# Mutating a nanobody against a DUF2283 protein

The target is a DUF2283 domain-containing protein from an Actinomycetes bacterium, and the binder is a nanobody. All structures and binding outcomes here are computed predictions, not assay results.

Target sequence: MSTFTLEPELGVAYFKFSESKIDRTVELNPDLNIDLDADGKPVGIEFLRSSPTVPFDRLRDEFAFKLSELDLIRRVLPTI

Starting nanobody: QVQLVESGGGVVQPGRSLRLSCAASGSISSFLVIGWYRQAPGKQRELVASINQPGDRINYADSVKGRFTISRDNSKNTMYLQMNSLKPEDTAVYYCYALDRRLFRSGNRPESDYWGQGTQVTVSS

This is the structural model for those sequences.
Amino acid sequence: MSTFTLEPELGVAYFKFSESKIDRTVELNPDLNIDLDADGKPVGIEFLRSSPTVPFDRLRDEFAFKLSELDLIRRVLPTI
Amino acid sequence: QVQLVESGGGVVQPGRSLRLSCAASGSISSFLVIGWYRQAPGKQRELVASINQPGDRINYADSVKGRFTISRDNSKNTMYLQMNSLKPEDTAVYYCYALDRRLFRSGNRPESDYWGQGTQVTVSS
């Protein structure tokens, strides 16, 4: 079950896509980190500032985000 | 369980300085964000300053920019708020605040906030 946690005053948010244990975290850019499980599949995205730059092509191509997950990110992005 | 303890509050005249300290019982490098909030009588609690875990993002309320400086010393598990050029409108209870990174990532939002007990700062002529 996907969940979205937002703290707008502090400029941080987390989108959780999986209950899998986080195996490693990759800094994609200064605005966000990607949490991955042991199989390299996305567990969540950690947003580190308001109005983050989100490279959707890289999420799809390098981190195997599903189209449904990308759509969810697009829907919440304006609230960050 | 993390405990946050503020110190350094007091009564000062306008234009003077105070330095607030916040000591943490755990490692402050494990927090996603740490900072200071304040609450004046009859007003809502407001963010004063925050600093993220890497230390490369610092936020200040517009009303304190250029006068207040947040900093931290990871070796002492302590963060600081240097308050210069104090004004009567800075009078408030100041609270140390921390956001737990692991609990925030798990969606335990109410459980991920840690608050100190507060320290009173009064700026009055």
């Amino acid at each position: 079950m996907s969940t979205f946690t937002l703290e707008p005053e502090l400029g941080v948010a987390y989108f959780k896509f999986s209950e899998s244990k986080i195996d490693r975290t990759v800094e994609l850019n200064p605005d966000l980190n990607i949490d991955l499980d042991a199989d390299g599949k996305p567990v969540g995205i950690e947003f580190l500032r308001s109005s983050p730059t989100v490279p959707f092509d890289r999420l799809r191509d390098e981190f195997a985000f599903k189209l449904s997950e990308l759509d969810l990110i697009r829907r919440v992005l304006p609230t960050i | 369980q993390v405990q946050l303890v503020e110190s350094g509050g007091g009564v000062v005249q306008p234009g003077r300085s105070l330095r607030l300290s916040c000591a943490a019982s755990g490692s402050i490098s494990s927090f996603l964000v740490i900072g200071w909030y304040r609450q004046a009588p009859g007003k809502q609690r407001e963010l004063v300053a925050s600093i993220n875990q890497p230390g490369d993002r610092i936020n200040y309320a517009d009303s304190v920019k250029g006068r207040f400086t947040i900093s931290r010393d990871n070796s002492k598990n302590t963060m600081y708020l240097q308050m210069n050029s104090l004004k009567p409108e800075d009078t408030a209870v100041y609270y140390c605040y921390a956001l737990d990174r692991r609990l925030f990532r798990s969606g335990n939002r109410p459980e991920s906030d840690y608050w100190g007990q507060g320290t009173q700062v009064t700026v009055s002529s």

The target's site lies mostly on strands, mixing V12, A13 and Y14 with acidic E7, D35 and E46. Helical E9 and L10 and several loop residues complete it. Numbering runs sequentially along each chain, without an antibody scheme. Mutations are always in the nanobody, and each design is built on and compared with the template, the best design so far.

## R57I and R105S

Q: What happens when R57I in CDR2 joins R105S in CDR3?

A: Predicted affinity decreases sharply, and no reliable pose emerges. In the template, R57 contacts target P30 and the like-charged R49. R105 packs on target Y14 and I22, hydrogen-bonds to T25 and forms a salt bridge with D35. Serine lacks that reach and charge, though either mutation could be responsible.

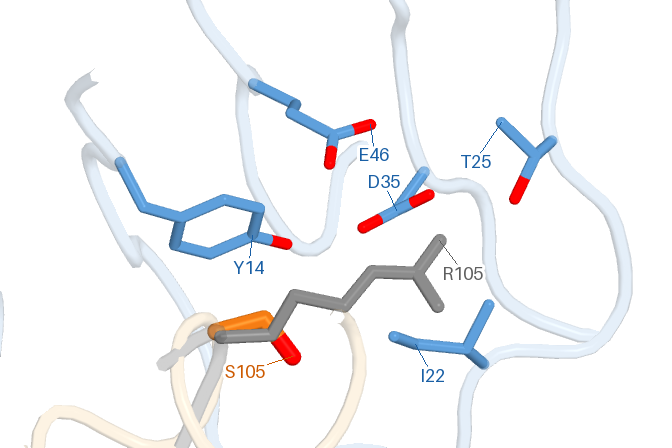
R105S near target Y14, I22, T25 and D35, with the old side chain gray, the new one orange and target residues blue. These views use one predicted model apiece and draw its polar contacts as dashes; the discussion ignores those that don't recur across predictions.

## L32V and F104I

Q: How do L32V in CDR1 and F104I in CDR3 fare?

A: The calculation strongly disfavors them and cannot place the binder confidently. L32 ordinarily touches target V12 and E46, while F104 lies across T5, E7, V12, A13 and Y14. The smaller, branched replacements probably cover this surface less well.

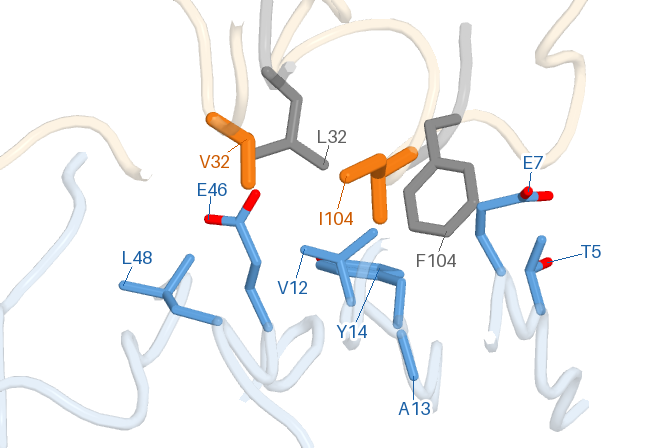
F104I and L32V with target T5, E7, V12, Y14 and E46.

## R101Y

Q: Can tyrosine stand in for arginine in CDR3, as R101Y?

A: This is predicted to be highly deleterious, leaving the pose uncertain. R101 forms a salt bridge with target E46, which neutral tyrosine cannot reproduce. As the only mutation, it suggests that this charge pair matters.

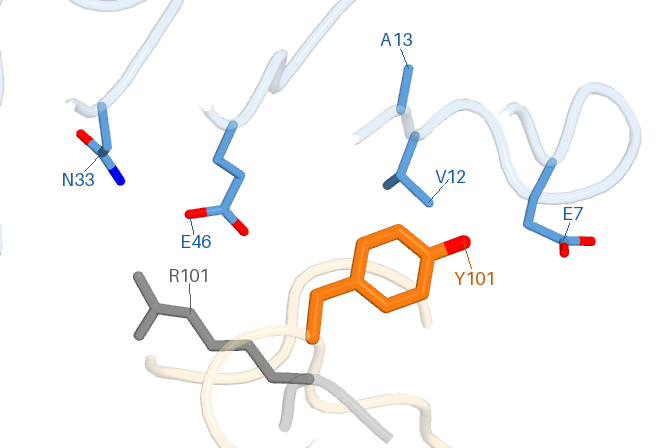
R101Y with target V12, N33 and E46.

## V33I and R57M

Q: What comes of V33I in CDR1 with R57M?

A: The pair is predicted to be neutral, and the template stays. I33 touches target L10 and V12, as valine does. M57 gives up the hydrogen bond to the target's P30 backbone and rests against G11 and R49. Relief from the repulsion with R49 may offset that loss.

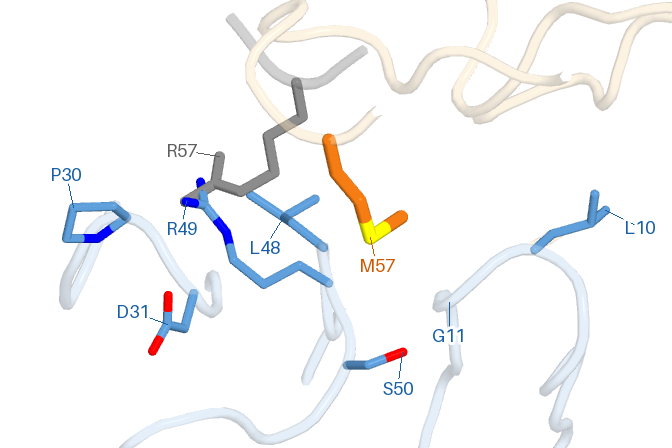
R57M with target G11, P30 and R49.

## F104Y

Q: What does a hydroxyl on the ring, F104Y, do?

A: Predicted affinity increases, making this the new template. Y104 keeps most of the ring's packing and adds hydrogen bonds to target E7 and the T5 backbone, which plausibly help. Elsewhere, binder N59 gains a hydrogen bond to the target's L10 backbone.

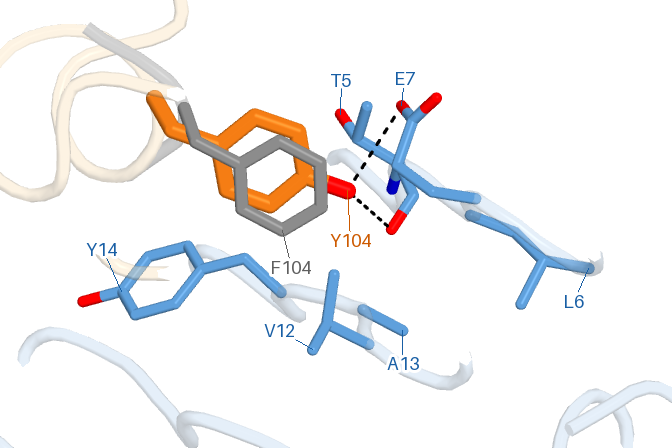
F104Y with target T5, E7, A13 and Y14.

## Y104F and R105L

Q: How does Y104F combine with R105L?

A: The combination is heavily disfavored by the calculation, with no dependable pose. Phenylalanine drops the hydroxyl but is already compatible with the starting complex. Suspicion therefore falls on leucine, which cannot replace R105's hydrogen bond to target T25 or its salt bridges with D35 and, in this template, E46.

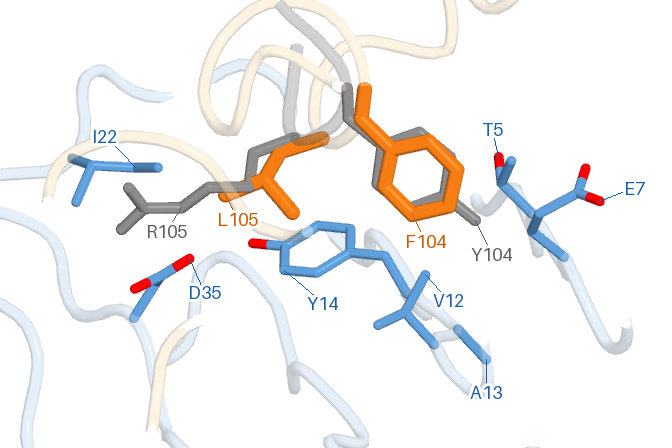
Y104F and R105L with target T5, E7, Y14 and D35.

## N59V and R101N

Q: What follows from N59V in CDR2 and R101N?

A: Predicted affinity decreases steeply, and the pose is unresolved. Valine's side chain cannot make N59's hydrogen bond to the target's L10 backbone, and asparagine cannot form a salt bridge with E46. The latter echoes R101Y, although the effects are not separated here.

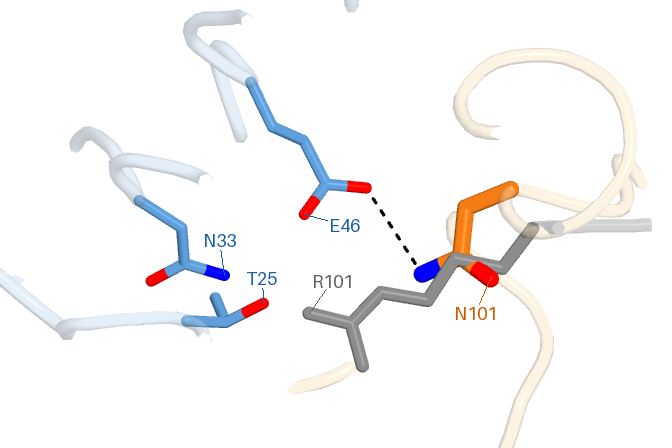
R101N with target T25, N33 and E46.

## R57K and Y97Q

Q: Where does R57K lead alongside Y97Q in CDR3?

A: The design is predicted to be strongly deleterious and has no trustworthy pose. Lysine retains the positive charge that R57 holds beside target R49. Glutamine removes the ring that Y97 sets against target L10, possibly the costlier change.

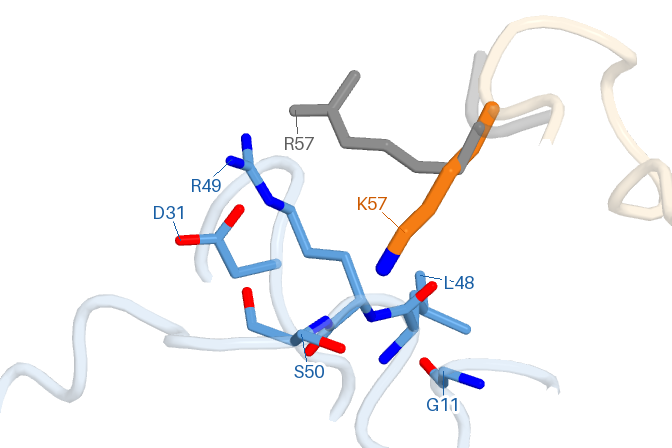
R57K, laid onto the earlier design's pose, with target D31, L48 and R49.

## L32V and Y97F

Q: What is the effect of L32V with Y97F?

A: The calculation disfavors it by a wide margin and finds no convincing pose. Valine shortens the side chain touching target V12, while phenylalanine keeps a ring available for L10. These contacts do not readily explain so large a drop.

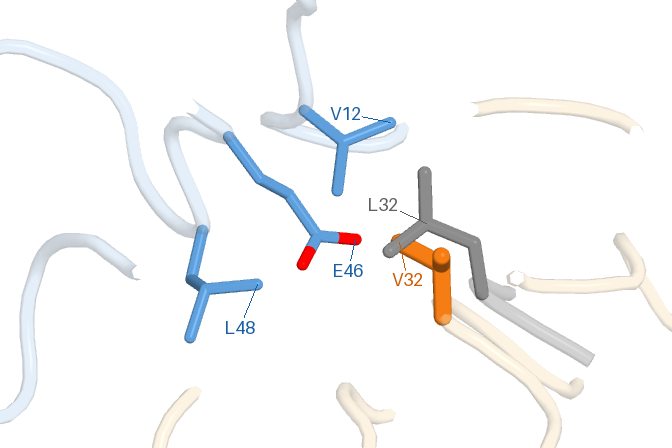
L32V with target V12, E46 and L48.

## Y104R

Q: Does Y104R suit this site?

A: Predicted affinity decreases greatly, and the binder's position becomes uncertain. Arginine might seem a match for target E7, but Y104 also spreads over T5, A13 and Y14. A flexible, charged chain seems a poor substitute for that flat ring.

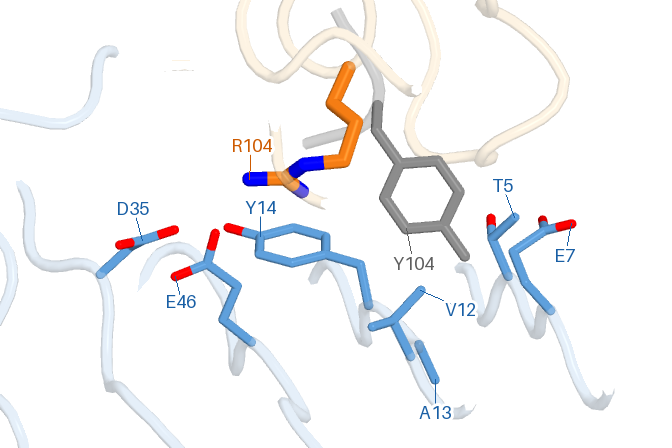
Y104R, laid onto the earlier design's pose, with target T5, E7, A13 and Y14.

## R101S

Q: What about a small polar residue, R101S?

A: This mutation is predicted to be severely deleterious, with no reliable pose. Serine lacks the length and charge with which R101 packs and pairs with target E46. Since bulky tyrosine fares similarly, charge looks like the common factor.

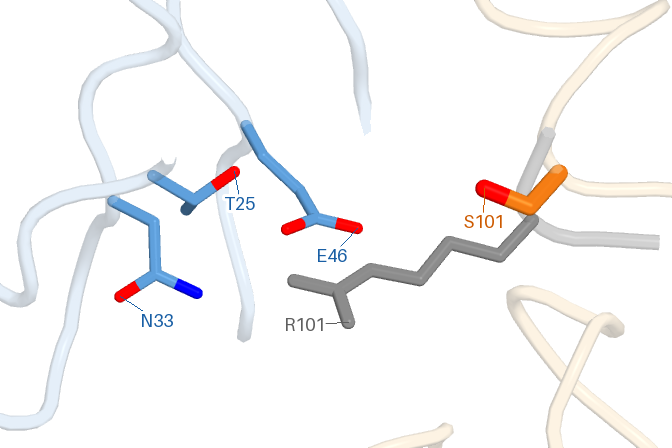
R101S with target T25, N33 and E46.

## N52L and S106G

Q: How do N52L in CDR2 and S106G in CDR3 perform?

A: They are favored by the calculation and enter the template. L52 trades a hydrogen bond to the target's L48 backbone for nonpolar packing on V12 and L48. G106 keeps the backbone hydrogen bond to target K16, which needs no side chain.

Binder R57 now pairs with target D31 and hydrogen-bonds to the L48 backbone. Y104 gains contact with target V12 as V33 loses it, and the hydrogen bonds from N59 to L10 and Y104 to E7 disappear. The gain cannot be assigned to either mutation alone.

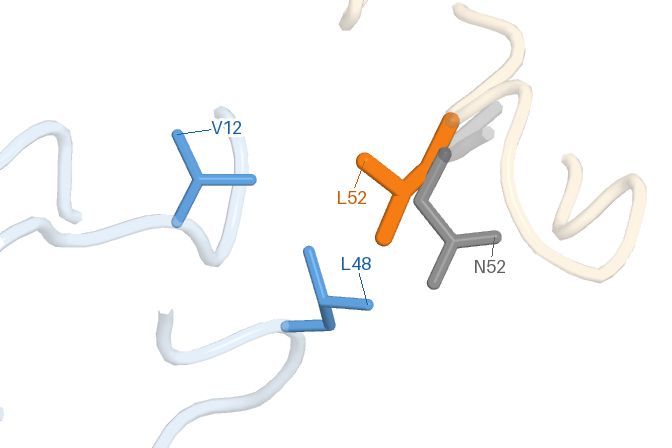
N52L with target V12 and L48.

## Y97F and R105L

Q: What results from Y97F with R105L?

A: Predicted affinity decreases drastically. F97 still touches target L10, but L105 makes no lasting contact, giving up Y14, I22, T25 and D35. Neighboring Y104 also loses its packing on target E7, V12 and A13, suggesting that R105 helps seat the loop.

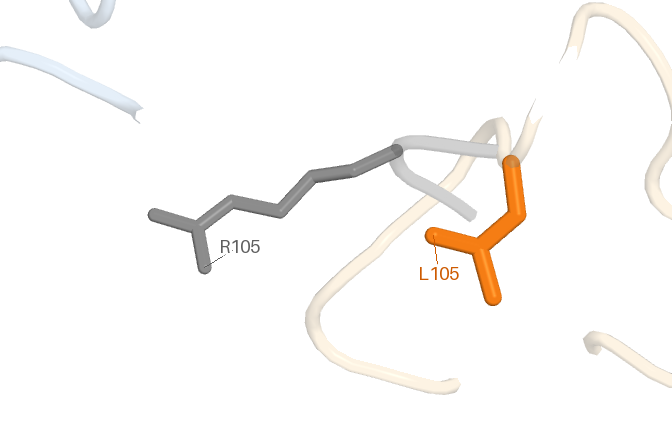
R105L, with the old binder laid onto the new pose and no target residue near enough to draw.

## Y104R with L52 and G106

Q: How does Y104R behave in the current template?

A: It is disfavored by the calculation. R104 keeps target Y14 but leaves T5, E7, V12 and A13, turning instead to T25 and D35, the partners of binder R105. Binder L52, G106 and R109 also lose contacts. The new salt bridge apparently cannot repay the lost packing.

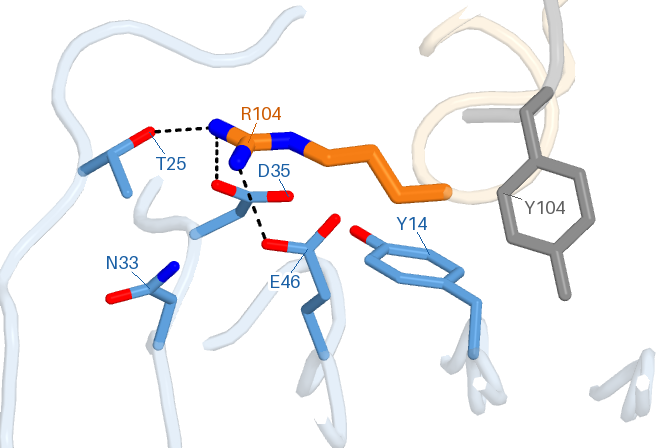
Y104R, with the old binder laid onto the new pose, near target Y14, T25 and D35.

## R101N and Y104K

Q: What happens with R101N and Y104K together?

A: The pair is predicted to be very deleterious, and no pose is well supported. It removes both the charge facing target E46 and the ring covering the strands. Adding a positive charge at 104 does not appear to replace the one at 101.

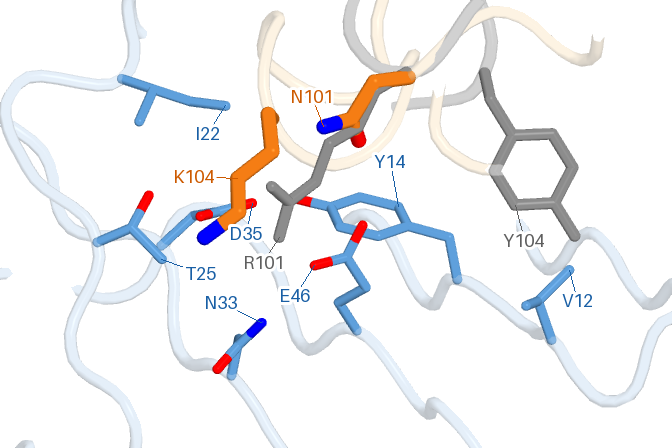
Y104K and R101N, laid onto the earlier design's pose, with target Y14, D35 and E46.

## L52M and G107F

Q: How does L52M fare with G107F in CDR3?

A: The calculation strongly disfavors this design. M52 keeps leucine's contacts with target V12 and L48, and F107 only grazes T5, where glycine brushes T3 and T5. Binder Y104 loses its hold on target E7, V12 and the T5 backbone, hydrogen-bonding to E46 instead. Replacing flexible glycine may distort the loop.

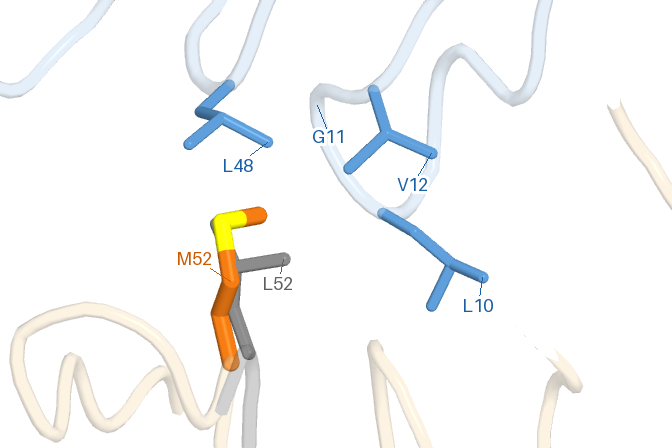
L52M with target L10, V12 and L48.

## D56G and Y104F

Q: What do D56G in CDR2 and Y104F bring?

A: Predicted affinity increases, and both are carried forward. Position 56 has no persistent target contact before or after. F104 gives up tyrosine's hydrogen bond to the target's T5 backbone but extends its packing to L6, and framework Y37 gains a hydrogen bond to target E9.

L52 loses contact with target V12, and G106 its hydrogen bond to K16. Since F104Y alone is favored earlier, the better ring may depend on context, or D56G may supply the gain.

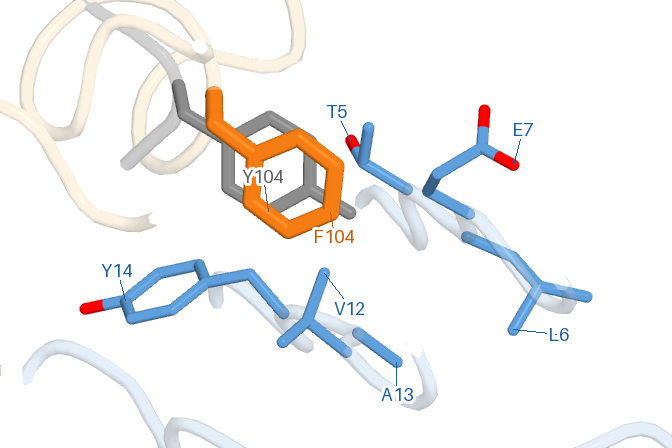
Y104F with target T5, L6, E7, V12 and Y14.

## R102D and G106E

Q: What do the CDR3 mutations R102D and G106E do?

A: They are predicted to be beneficial and join the template. Where glycine only skims target K16, E106 forms a salt bridge, despite nearby acidic E19. Position 102 makes no sustained contact either way, and binder R105 loses its hydrogen bond to target T25. The new charge pair is a plausible cause, though untested alone.

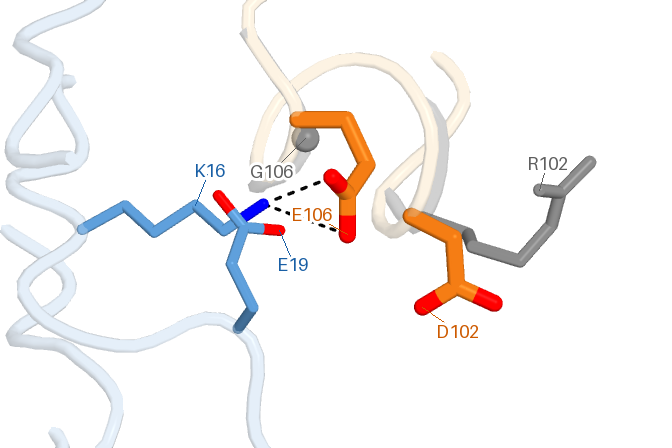
G106E and R102D with target K16 and E19.

## L52Y and R57K

Q: What is the outcome of L52Y with R57K?

A: Predicted affinity is about unchanged, so the template stands. Y52 shifts from target L48 to L10 and V12, hydrogen-bonding to the L10 backbone, while binder Y37 loses its bond to E9. K57 preserves arginine's links to target D31 and the L48 backbone, so lysine is tolerated in this setting.

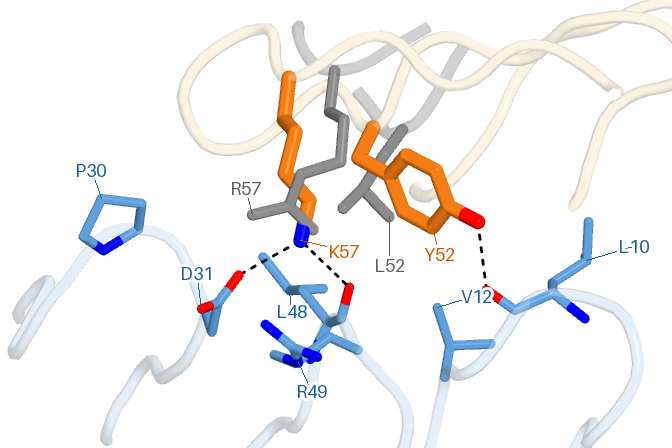
R57K and L52Y with target L10, V12, D31 and L48.

## What this target wants

The best design is the one that introduces R102D and G106E. It differs from the start by N52L, D56G, R102D and S106E, is far more favored by the calculation, and has a confidently predicted interface.

Final nanobody: QVQLVESGGGVVQPGRSLRLSCAASGSISSFLVIGWYRQAPGKQRELVASILQPGGRINYADSVKGRFTISRDNSKNTMYLQMNSLKPEDTAVYYCYALDRDLFREGNRPESDYWGQGTQVTVSS

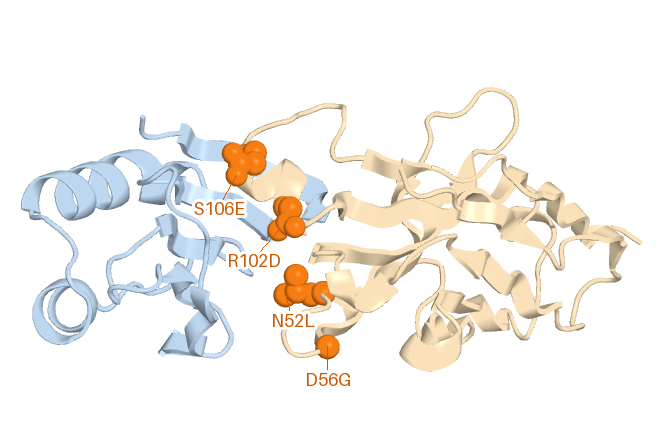
The final complex, target pale blue and binder pale orange, with side chains that differ from the start as orange spheres.

The predictions favor an aromatic ring at binder position 104, lying across target T5, E7, V12, A13 and Y14, with arginines at 101 and 105 facing E46 and D35. Binder R109 pairs with target E7, though it is never varied. Around target L10 and V12, the favored designs keep L32, V33, L47 and Y97.

The edges look more adaptable. The predictions accommodate leucine or tyrosine at binder 52, arginine or lysine at 57 near target D31, and glutamate at 106 facing K16. They argue against removing the charge at 101 or replacing the ring at 104 with a basic chain. On the weaker evidence of paired mutations, they also discourage replacing R105 or Y97, shortening L32 and adding bulk at G107.